The binder, a nanobody, covered a patch of strands and flanking loops on a C-type lectin domain-containing protein from Cloeon dipterum. The strands presented tyrosines among polar and charged side chains, while the loops carried both acidic and basic residues. Nothing here was measured: every structure and outcome is a computed prediction.

Target sequence: MRILLVALFLGIVSADADTNLIVSQLAKKLQCEPNPLNLTTLANGKKYFFSAFEVDWYEARRFCESNKMQLAAPKTVEELALFFEETKKVTSPEASWWVWAMAASAGGRESGEFWWGDGEVLAQNSALWSGGDPNDAKKGKNVCVYVNNQANEKLRDYSCAEIQRFICQLPEYCY

Starting nanobody: QVQLVESGGGLVQPGRSLRLSCAASGYDFEDYRMAWYRQAPGKQRELVASIKGDGIIGYADSVKGRFTISRDNGKNTVYLQMNSLKPEDTAVYYCNVGSTRYWGQGTQVTVSS

The predicted pose of the binder on its target:
């Protein structure tokens, strides 16, 4: 109903190309409307939600998505450094945050290959991994990726069932 | 059903040692961070030490150098070795898994002359 009302207001009556452009722009605005969560803007200009509560990786993903966000995907050393700087502000002796990558360890003998949530490969020899990681692949269990406020500016892997904090980000198309 | 059973608490004099144990069941023990918390009368429950299966260990500043957390995945047990005990360590000590979700019943540690 909102899409139709805006199309009528703009004097665009055709369901052709002009209506498709308006619908696309309205969908983007609705998807990226002010978020009810208290977001943190980091030095890269991106907006994130750093949770203060803990859930498993699947609940974390669902929480981000239900708030028009996605789990964060820190694909660069620079973004990881920003995350580490922000998470060090937490005074807990140890705290960890889920990010948007995992490896399925199904009984189908998957190699423990890691993937970002958008389908891009996270190579096992990536410079983003902490030394010695990934090292928690288990037969029949999924392994998920996280960052930690105590260790270093790197990715780590652990059981997806673990209860941890998490980081959401706005989707890339919102920028 | 997750069950956590603490043991090893007691009354000891300052400077002495105690070793707490927590036997865990009802879940895949090695997949989860295990923690010890404590709660003194009139105070909030506080994290004392934590240990993940991937090698991450954390200690509260008040216990660093005196307490050691460890785990035995073969026995589904987490331990807290408490050395050089002080009266300020007097509290009920709780074993924990799943962040704030699952707790044992607690074991009393009293450090008094």
């Amino acid at each position: 109903m909102r899409i139709l009302l805006v199309a009528l207001f703009l004097g665009i009556v055709s369901a052709d190309a002009d209506t498709n452009l308006i619908v696309s722009q309205l969908a983007k605005k609705l998807q990226c409307e002010p978020n009810p969560l208290n977001l943190t803007t980091l030095a890269n200009g991106k907006k994130y939600f750093f949770s203060a509560f803990e859930v498993d990786w699947y609940e974390a993903r669902r929480f981000c998505e239900s708030n028009k966000m996605q789990l964060a995907a820190p694909k660069t050393v620079e973004e990881l450094a920003l995350f580490f700087e922000e998470t060090k502000k937490v005074t807990s002796p140890e705290a960890s945050w889920w990010v948007w990558a995992m490896a399925a360890s199904a009984g189908g003998r998957e190699s423990g290959e890691f993937w970002w949530g958008d389908g891009e490969v996270l190579a096992q020899n990536s410079a983003l991994w902490s030394g010695g990681d990934p090292n928690d692949a288990k037969k029949g269990k999924n392994v998920c990726v996280y960052v930690n406020n105590q260790a270093n500016e790197k990715l780590r892997d652990y059981s997806c069932a673990e209860i941890q904090r998490f980081i959401c980000q706005l989707p890339e198309y919102c920028y | 059903q997750v069950q956590l059973v603490e043991s090893g608490g007691g009354l000891v004099q300052p400077g002495r040692s105690l070793r707490l144990s927590c036997a865990a069941s009802g879940y895949d023990f090695e997949d989860y961070r295990m923690a010890w918390y404590r709660q003194a009368p009139g105070k909030q429950r506080e994290l004392v030490a934590s240990i993940k299966g991937d090698g991450i260990i954390g200690y509260a500043d008040s216990v660093k150098g005196r307490f050691t957390i460890s785990r035995d995945n073969g026995k589904n047990t987490v331990y807290l070795q408490m050395n050089s005990l002080k009266p300020e360590d007097t509290a009920v000590y709780y074993c924990n898994v799943g962040s704030t979700r699952y707790w044992g019943q607690g074991t009393q540690v009293t450090v008094s002359s």

Residues are numbered sequentially along each chain, not by an antibody scheme. Each variant was made from, and compared with, the parent sequence, meaning the best design up to that point.

## Variant 1: Asp31→Ala

Asp31, in the binder's CDR1, formed salt bridges with target Lys138 and Lys141 and rested against Ser159. With alanine there, binding dropped sharply, per the model. No reliable pose emerged, probably because a methyl group could not pair with the lysines.

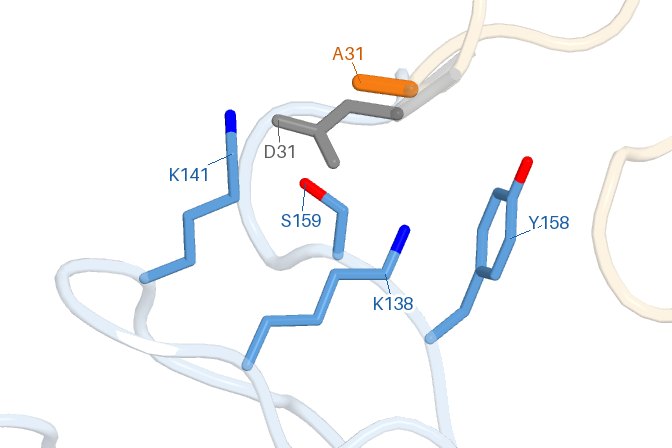
Asp31→Ala near target Lys138, Lys141 and Ser159, with the old side chain in gray, the new one in orange and target residues in blue. Only one of the repeated predictions is pictured each time, with dashes for its possible hydrogen bonds; some don't hold up in repeat predictions, and the text doesn't count them.

## Variant 2: Lys52→Leu

Lys52, in CDR2, hydrogen-bonded to target Ser96 and Gln164 and lay against Tyr158. The leucine variant was predicted to bind far worse, and could not be placed with confidence. Leucine offered hydrocarbon but no amine, which suggested that this site needed a polar tip.

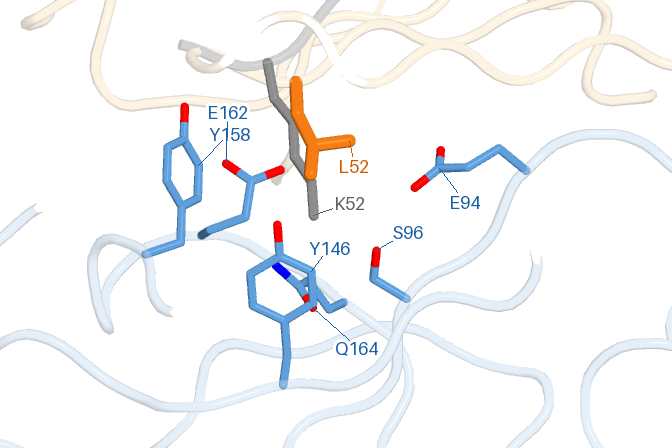
Lys52→Leu among target Ser96, Tyr158 and Gln164.

## Variant 3: Ser99→Phe

Ser99, in CDR3, hydrogen-bonded to target Glu54 and touched Ile163. Set against the parent sequence, the variant was a weaker binder in the prediction. Phenylalanine still contacted Ile163 but lost Glu54, so a larger nonpolar surface apparently did not repay the missing hydroxyl.

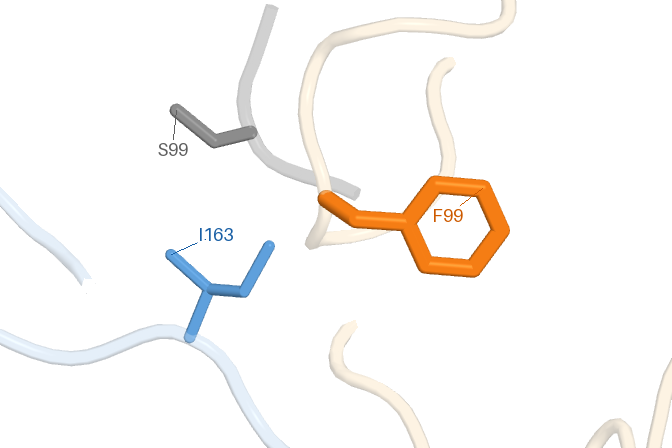
Ser99→Phe beside target Ile163, with the old binder overlaid on the new pose.

## Variant 4: Lys52→Arg + Gly98→Pro

Lys52 still engaged target Ser96, Gln164 and Tyr158, while Gly98 in CDR3 only grazed Ile163. The computed call for this pair was that binding fell steeply, and no dependable pose was found. Arginine kept the charge but may have been too bulky, or proline may have distorted CDR3; the two effects could not be separated.

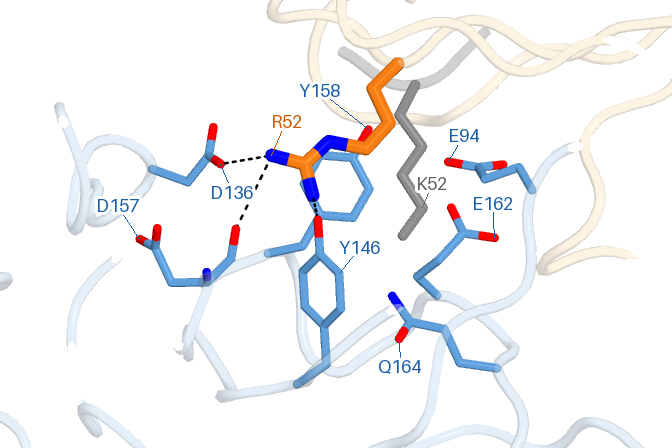
Lys52→Arg near target Glu94, Tyr158 and Gln164.

## Variant 5: Tyr32→Gly + Tyr59→Val

Tyr32 in CDR1 leaned on target Ala161 and Glu162, and Tyr59 in CDR2 brushed Pro93. In the presence of both mutations, modelled binding appeared enhanced, and this variant became the parent sequence.

Gly32 made only slight contact with target Tyr158, and Val59 with Pro93. The binder's Arg33 moved its backbone hydrogen bond from Glu162 to Tyr158, and its Ile56 reached Ala151. However, its Glu30 lost a backbone bond to Tyr158, and its Asp31 left Ser159 and neared the like-charged Asp136. These mixed changes did not clearly explain the gain.

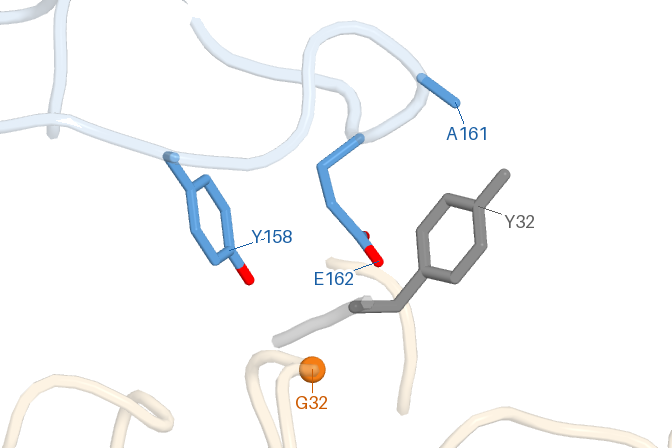
Tyr32→Gly beside target Tyr158, Ala161 and Glu162.

## Variant 6: Asp31→Gly + Ile56→Arg + Thr100→Gly

Asp31 now paired with target Lys138, close to Asp136. Ile56 in CDR2 nestled among target Glu94, Tyr146, Asn148, Gln150, Ala151 and Arg156, and Thr100 in CDR3 hydrogen-bonded to target Glu54. This variant was expected to bind far less tightly than the parent sequence, and gave no credible pose. Losing Asp31 had already been costly, though an arginine facing target Arg156 or the missing threonine hydroxyl could also have contributed.

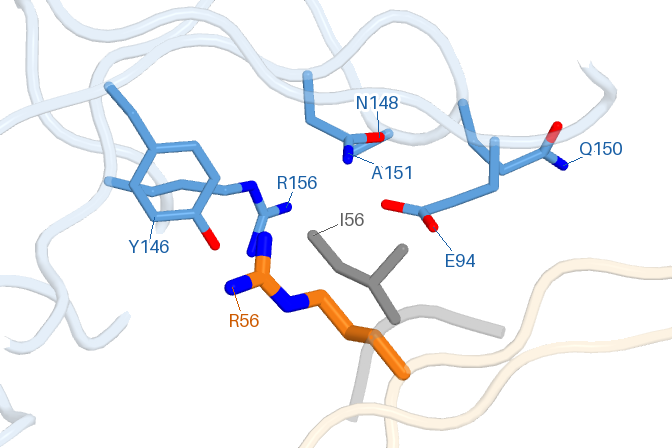
Ile56→Arg, overlaid on the earlier design's pose, near target Glu94, Tyr146, Asn148 and Arg156.

## Variant 7: Tyr27→Phe + Arg101→Pro

Both binder residues met target Glu162: Tyr27 in CDR1 by a hydrogen bond, and Arg101 in CDR3 by a salt bridge, while also touching Ile163. With the pair replaced, predicted binding dropped. Neither new residue held a lasting contact. The binder's Gly53 and Asp54 gained contacts with Tyr158, but its Arg33, Ile56 and Ser99 let go of Tyr158, Ala151 and Ile163, respectively. Depriving Glu162 of these partners was a likely cause.

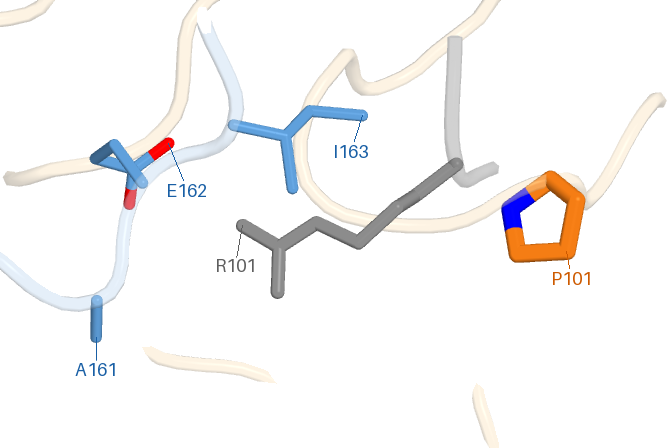
Arg101→Pro near target Ala161, Glu162 and Ile163.

## Variant 8: Tyr27→Phe

This mutation alone removed the hydroxyl through which Tyr27 bonded to target Glu162. By the model's estimate, the binder plausibly bound worse. Phe27 found no stable partner, and the binder's Ser99 and Thr100 both lost their hydrogen bonds to target Glu54. The hydroxyl may therefore have helped seat CDR3 in this parent sequence.

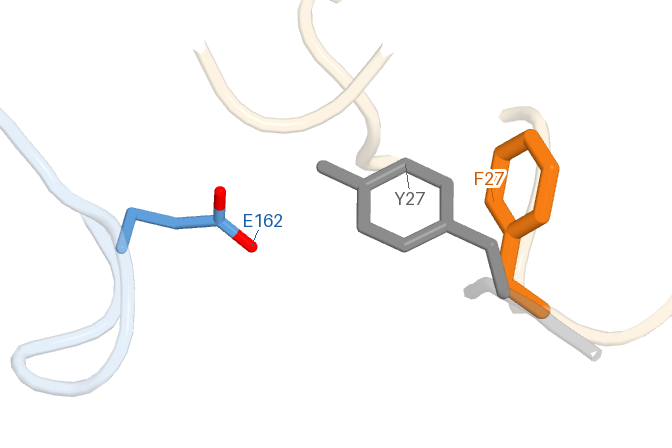
Tyr27→Phe beside target Glu162.

## Variant 9: Arg101→Ile

Arg101 paired with target Glu162 and lay against Ile163. Compared with the parent sequence, the isoleucine variant was a weaker predicted binder. It kept the Ile163 contact but not the salt bridge, and the binder's Thr100 lost its bond to target Glu54. As at position 99, nonpolar contact with Ile163 seemed a poor substitute for a polar bond.

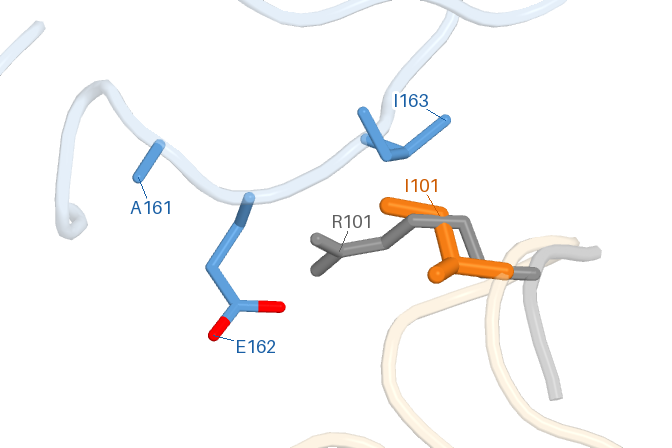
Arg101→Ile near target Ala161, Glu162 and Ile163.

## Variant 10: Ile56→Leu

Ile56 occupied the largely polar site formed by target Glu94, Tyr146, Asn148, Gln150, Ala151 and Arg156. Here the prediction was that binding went up, and Leu56 was carried forward. Leucine retained contact only with Asn148, so added packing did not explain the gain. Isoleucine's branch next to the backbone may simply have fitted awkwardly.

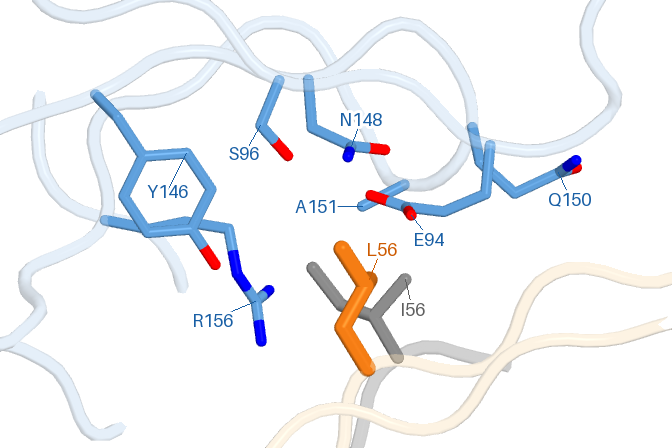
Ile56→Leu among target Glu94, Tyr146, Asn148 and Arg156.

## Variant 11: Lys52→Tyr + Arg101→Phe

Lys52 bonded to target Ser96 and Gln164 beside Tyr158, and Arg101 contacted Glu162 and Ile163. With aromatic rings in both places, computed binding appeared greatly diminished, and the pose was unresolved. Each position had already suffered from losing its basic side chain, so both mutations may have contributed.

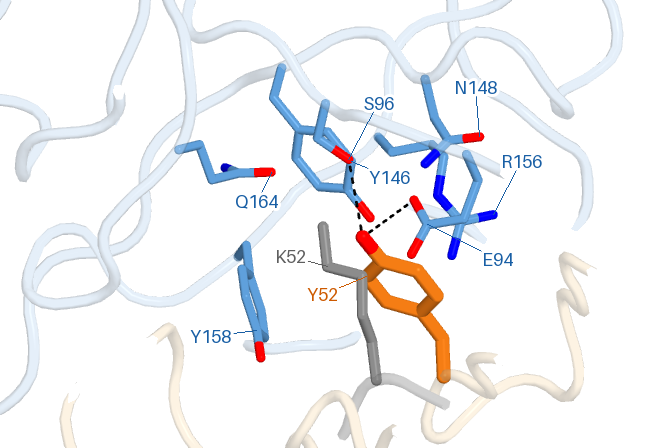
Lys52→Tyr near target Ser96, Tyr158 and Gln164.

## Variant 12: Asp31→Ser + Gly32→Ala + Arg33→His

In CDR1, Asp31 formed salt bridges with target Lys138 and Lys141, and Arg33 with Glu94; both made backbone hydrogen bonds to Tyr158. Gly32 skimmed Tyr158 and Glu162. The variant was predicted to bind much less tightly than the parent sequence, with no trustworthy pose. Shorter, largely uncharged replacements at 31 and 33 probably broke the charge pairing, though no single mutation could be blamed.

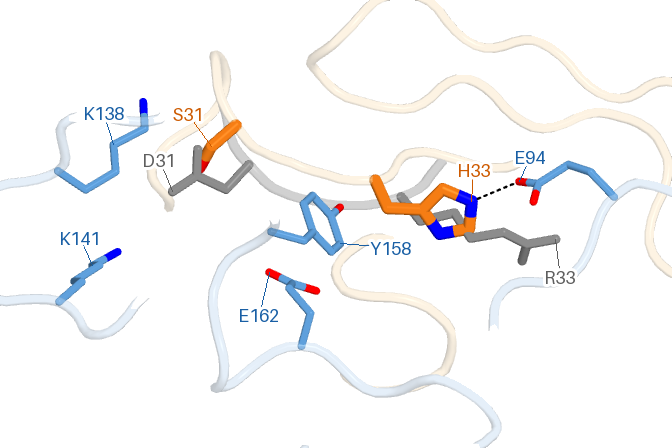
Asp31→Ser + Arg33→His near target Glu94, Lys138, Lys141 and Tyr158.

## Variant 13: Gly32→Tyr + Asp54→Asn + Leu56→Glu

Gly32 had little contact with target Tyr158 and Glu162. In CDR2, the binder's Asp54 hydrogen-bonded to Tyr146 and rested on Tyr158, while Leu56 touched Asn148. Binding rose, according to the model, and this variant became the parent sequence.

The restored Tyr32 lay on target Ala161 and Glu162 and made a backbone hydrogen bond to Tyr158. Asn54 kept the aspartate's contacts and added a bond to the backbone of Asp157. Glu56 formed a salt bridge with Arg156 and hydrogen bonds with Tyr146 and Asn148, despite the nearby Glu94. The binder's Arg33 gained a salt bridge to target Glu54 and returned its backbone bond to Glu162. Its Glu30 replaced Asp31 in bonding to Tyr158, and its Tyr27 released Glu162. Better polar matching in CDR2 was a reasonable explanation, but none of the mutations was tested alone.

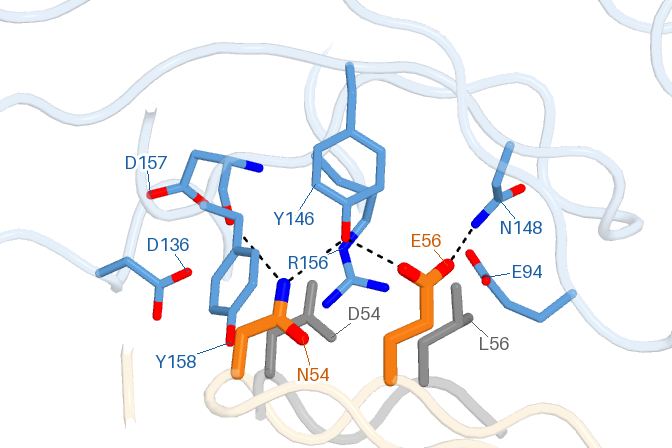
Leu56→Glu + Asp54→Asn among target Tyr146, Asn148, Arg156, Asp157 and Tyr158.

## Variant 14: Arg33→Lys + Asn54→Asp

Arg33 bridged target Glu54 and Glu94 and made a backbone bond to Glu162. The binder's Asn54 engaged Tyr146, Tyr158 and the Asp157 backbone. With these conservative swaps in place, the model suggested far worse binding.

Lys33 kept Glu94 and Glu162 but lost target Glu54. Asp54 gained a salt bridge with Arg156, yet gave up both hydrogen bonds and sat near the like-charged Asp136. The binder's Lys52 picked up a bond to Tyr146, while its Ile57 lost one to Gln150. Earlier parent sequences had tolerated Asp54, so any cost may have depended on the newly acidic Glu56 nearby, or the loss may have come from Lys33.

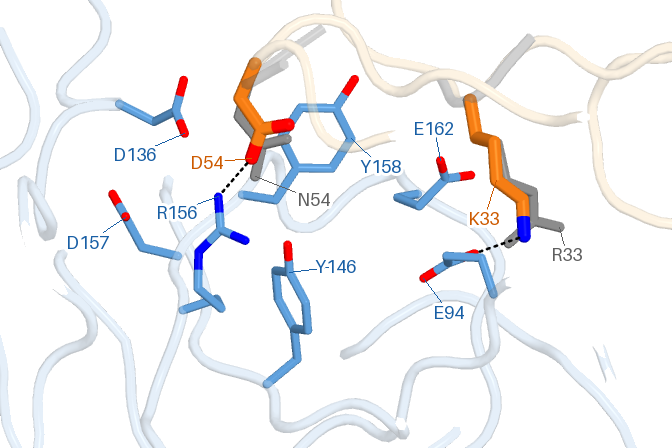
Asn54→Asp + Arg33→Lys near target Glu94, Asp136, Tyr146 and Arg156.

## Variant 15: Asn54→Leu + Ser99→Asn

The binder's Asn54 hydrogen-bonded to target Tyr146 and Asp157, and its Ser99 to target Glu54. Against the parent sequence, this variant was modelled as a much weaker binder and had no convincing pose. Leucine's side chain could not make the amide's bonds, and asparagine may have been too large at 99, but their shares remained unknown.

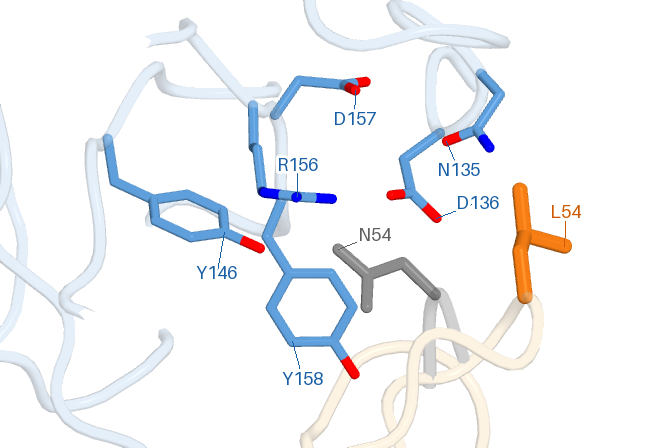
Asn54→Leu near target Tyr146, Asp157 and Tyr158.

## Variant 16: Tyr32→Arg + Ile57→Leu + Gly58→Ser

Tyr32 contacted target Tyr158, Ala161 and Glu162. In CDR2, Ile57 made a backbone hydrogen bond to Gln150, and Gly58 lightly touched Pro93, Glu94 and Gln150. The predicted verdict was that binding went down substantially.

Arg32 kept the backbone bond to Tyr158, paired with Glu162 and touched Ile163. However, Leu57 and Ser58 had no persistent contacts, and the binder's Lys52 lost its salt bridge to Glu94 and its packing against Tyr146. A displaced CDR2 may have outweighed the new charge pair.

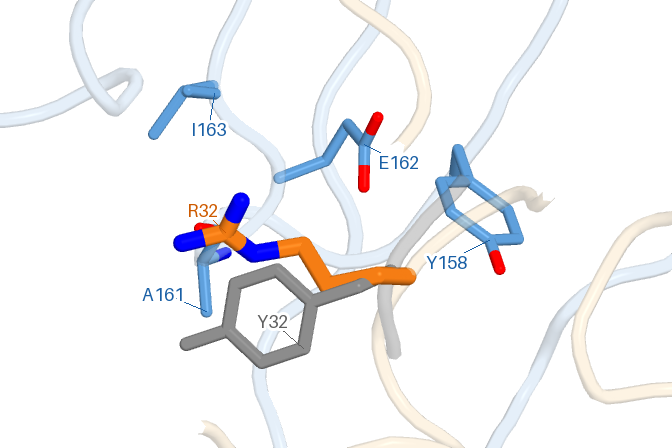
Tyr32→Arg beside target Tyr158, Ala161, Glu162 and Ile163.

## The final design

Variant 13 was the best overall, with a confidently modelled interface and far better predicted binding than the start. Because Tyr32 had been restored, its net mutations were Asp54→Asn + Ile56→Glu + Tyr59→Val.

Final sequence: QVQLVESGGGLVQPGRSLRLSCAASGYDFEDYRMAWYRQAPGKQRELVASIKGNGEIGVADSVKGRFTISRDNGKNTVYLQMNSLKPEDTAVYYCNVGSTRYWGQGTQVTVSS

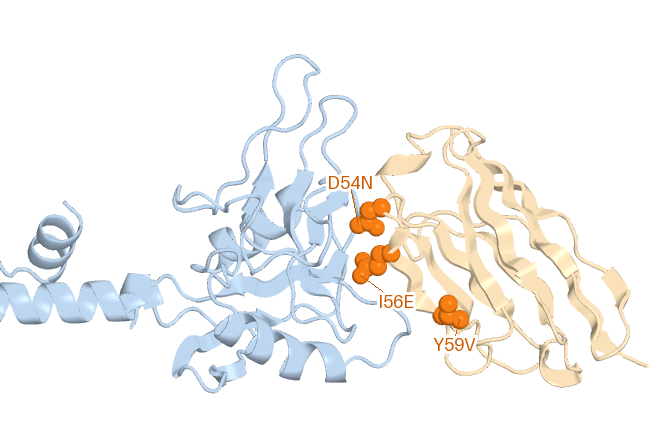
The whole final complex, with the target in pale blue, the binder in pale orange and side chains that differ from the start as orange spheres.

## What the target wanted

The predictions favored polar, charge-matched side chains around target Tyr158, which the binder gripped through backbone hydrogen bonds and packing. Single mutations gave the clearest support for an acid at binder position 31, facing Lys141 or Lys138; lysine at 52, reaching Ser96 and Gln164; and a small hydroxyl side chain at 99, facing target Glu54. Tyr27 and Arg101 mattered as partners of Glu162 in an intermediate design, although neither was among the final design's main contacts.

With evidence only from combined mutations, the predictions also favored arginine at binder position 33, between target Glu54 and Glu94; a neutral amide at 54, beside Tyr146 and Asp157; and glutamate at 56, opposite Arg156. Position 32 accommodated either glycine or tyrosine, depending on its companions.

The main thing to avoid was trading a hydrogen bond or salt bridge for hydrophobic bulk, particularly near target Ile163. Changes to binder positions 57 and 58 also warranted caution, since a new salt bridge elsewhere did not rescue the variant in which CDR2 lost its modelled hold.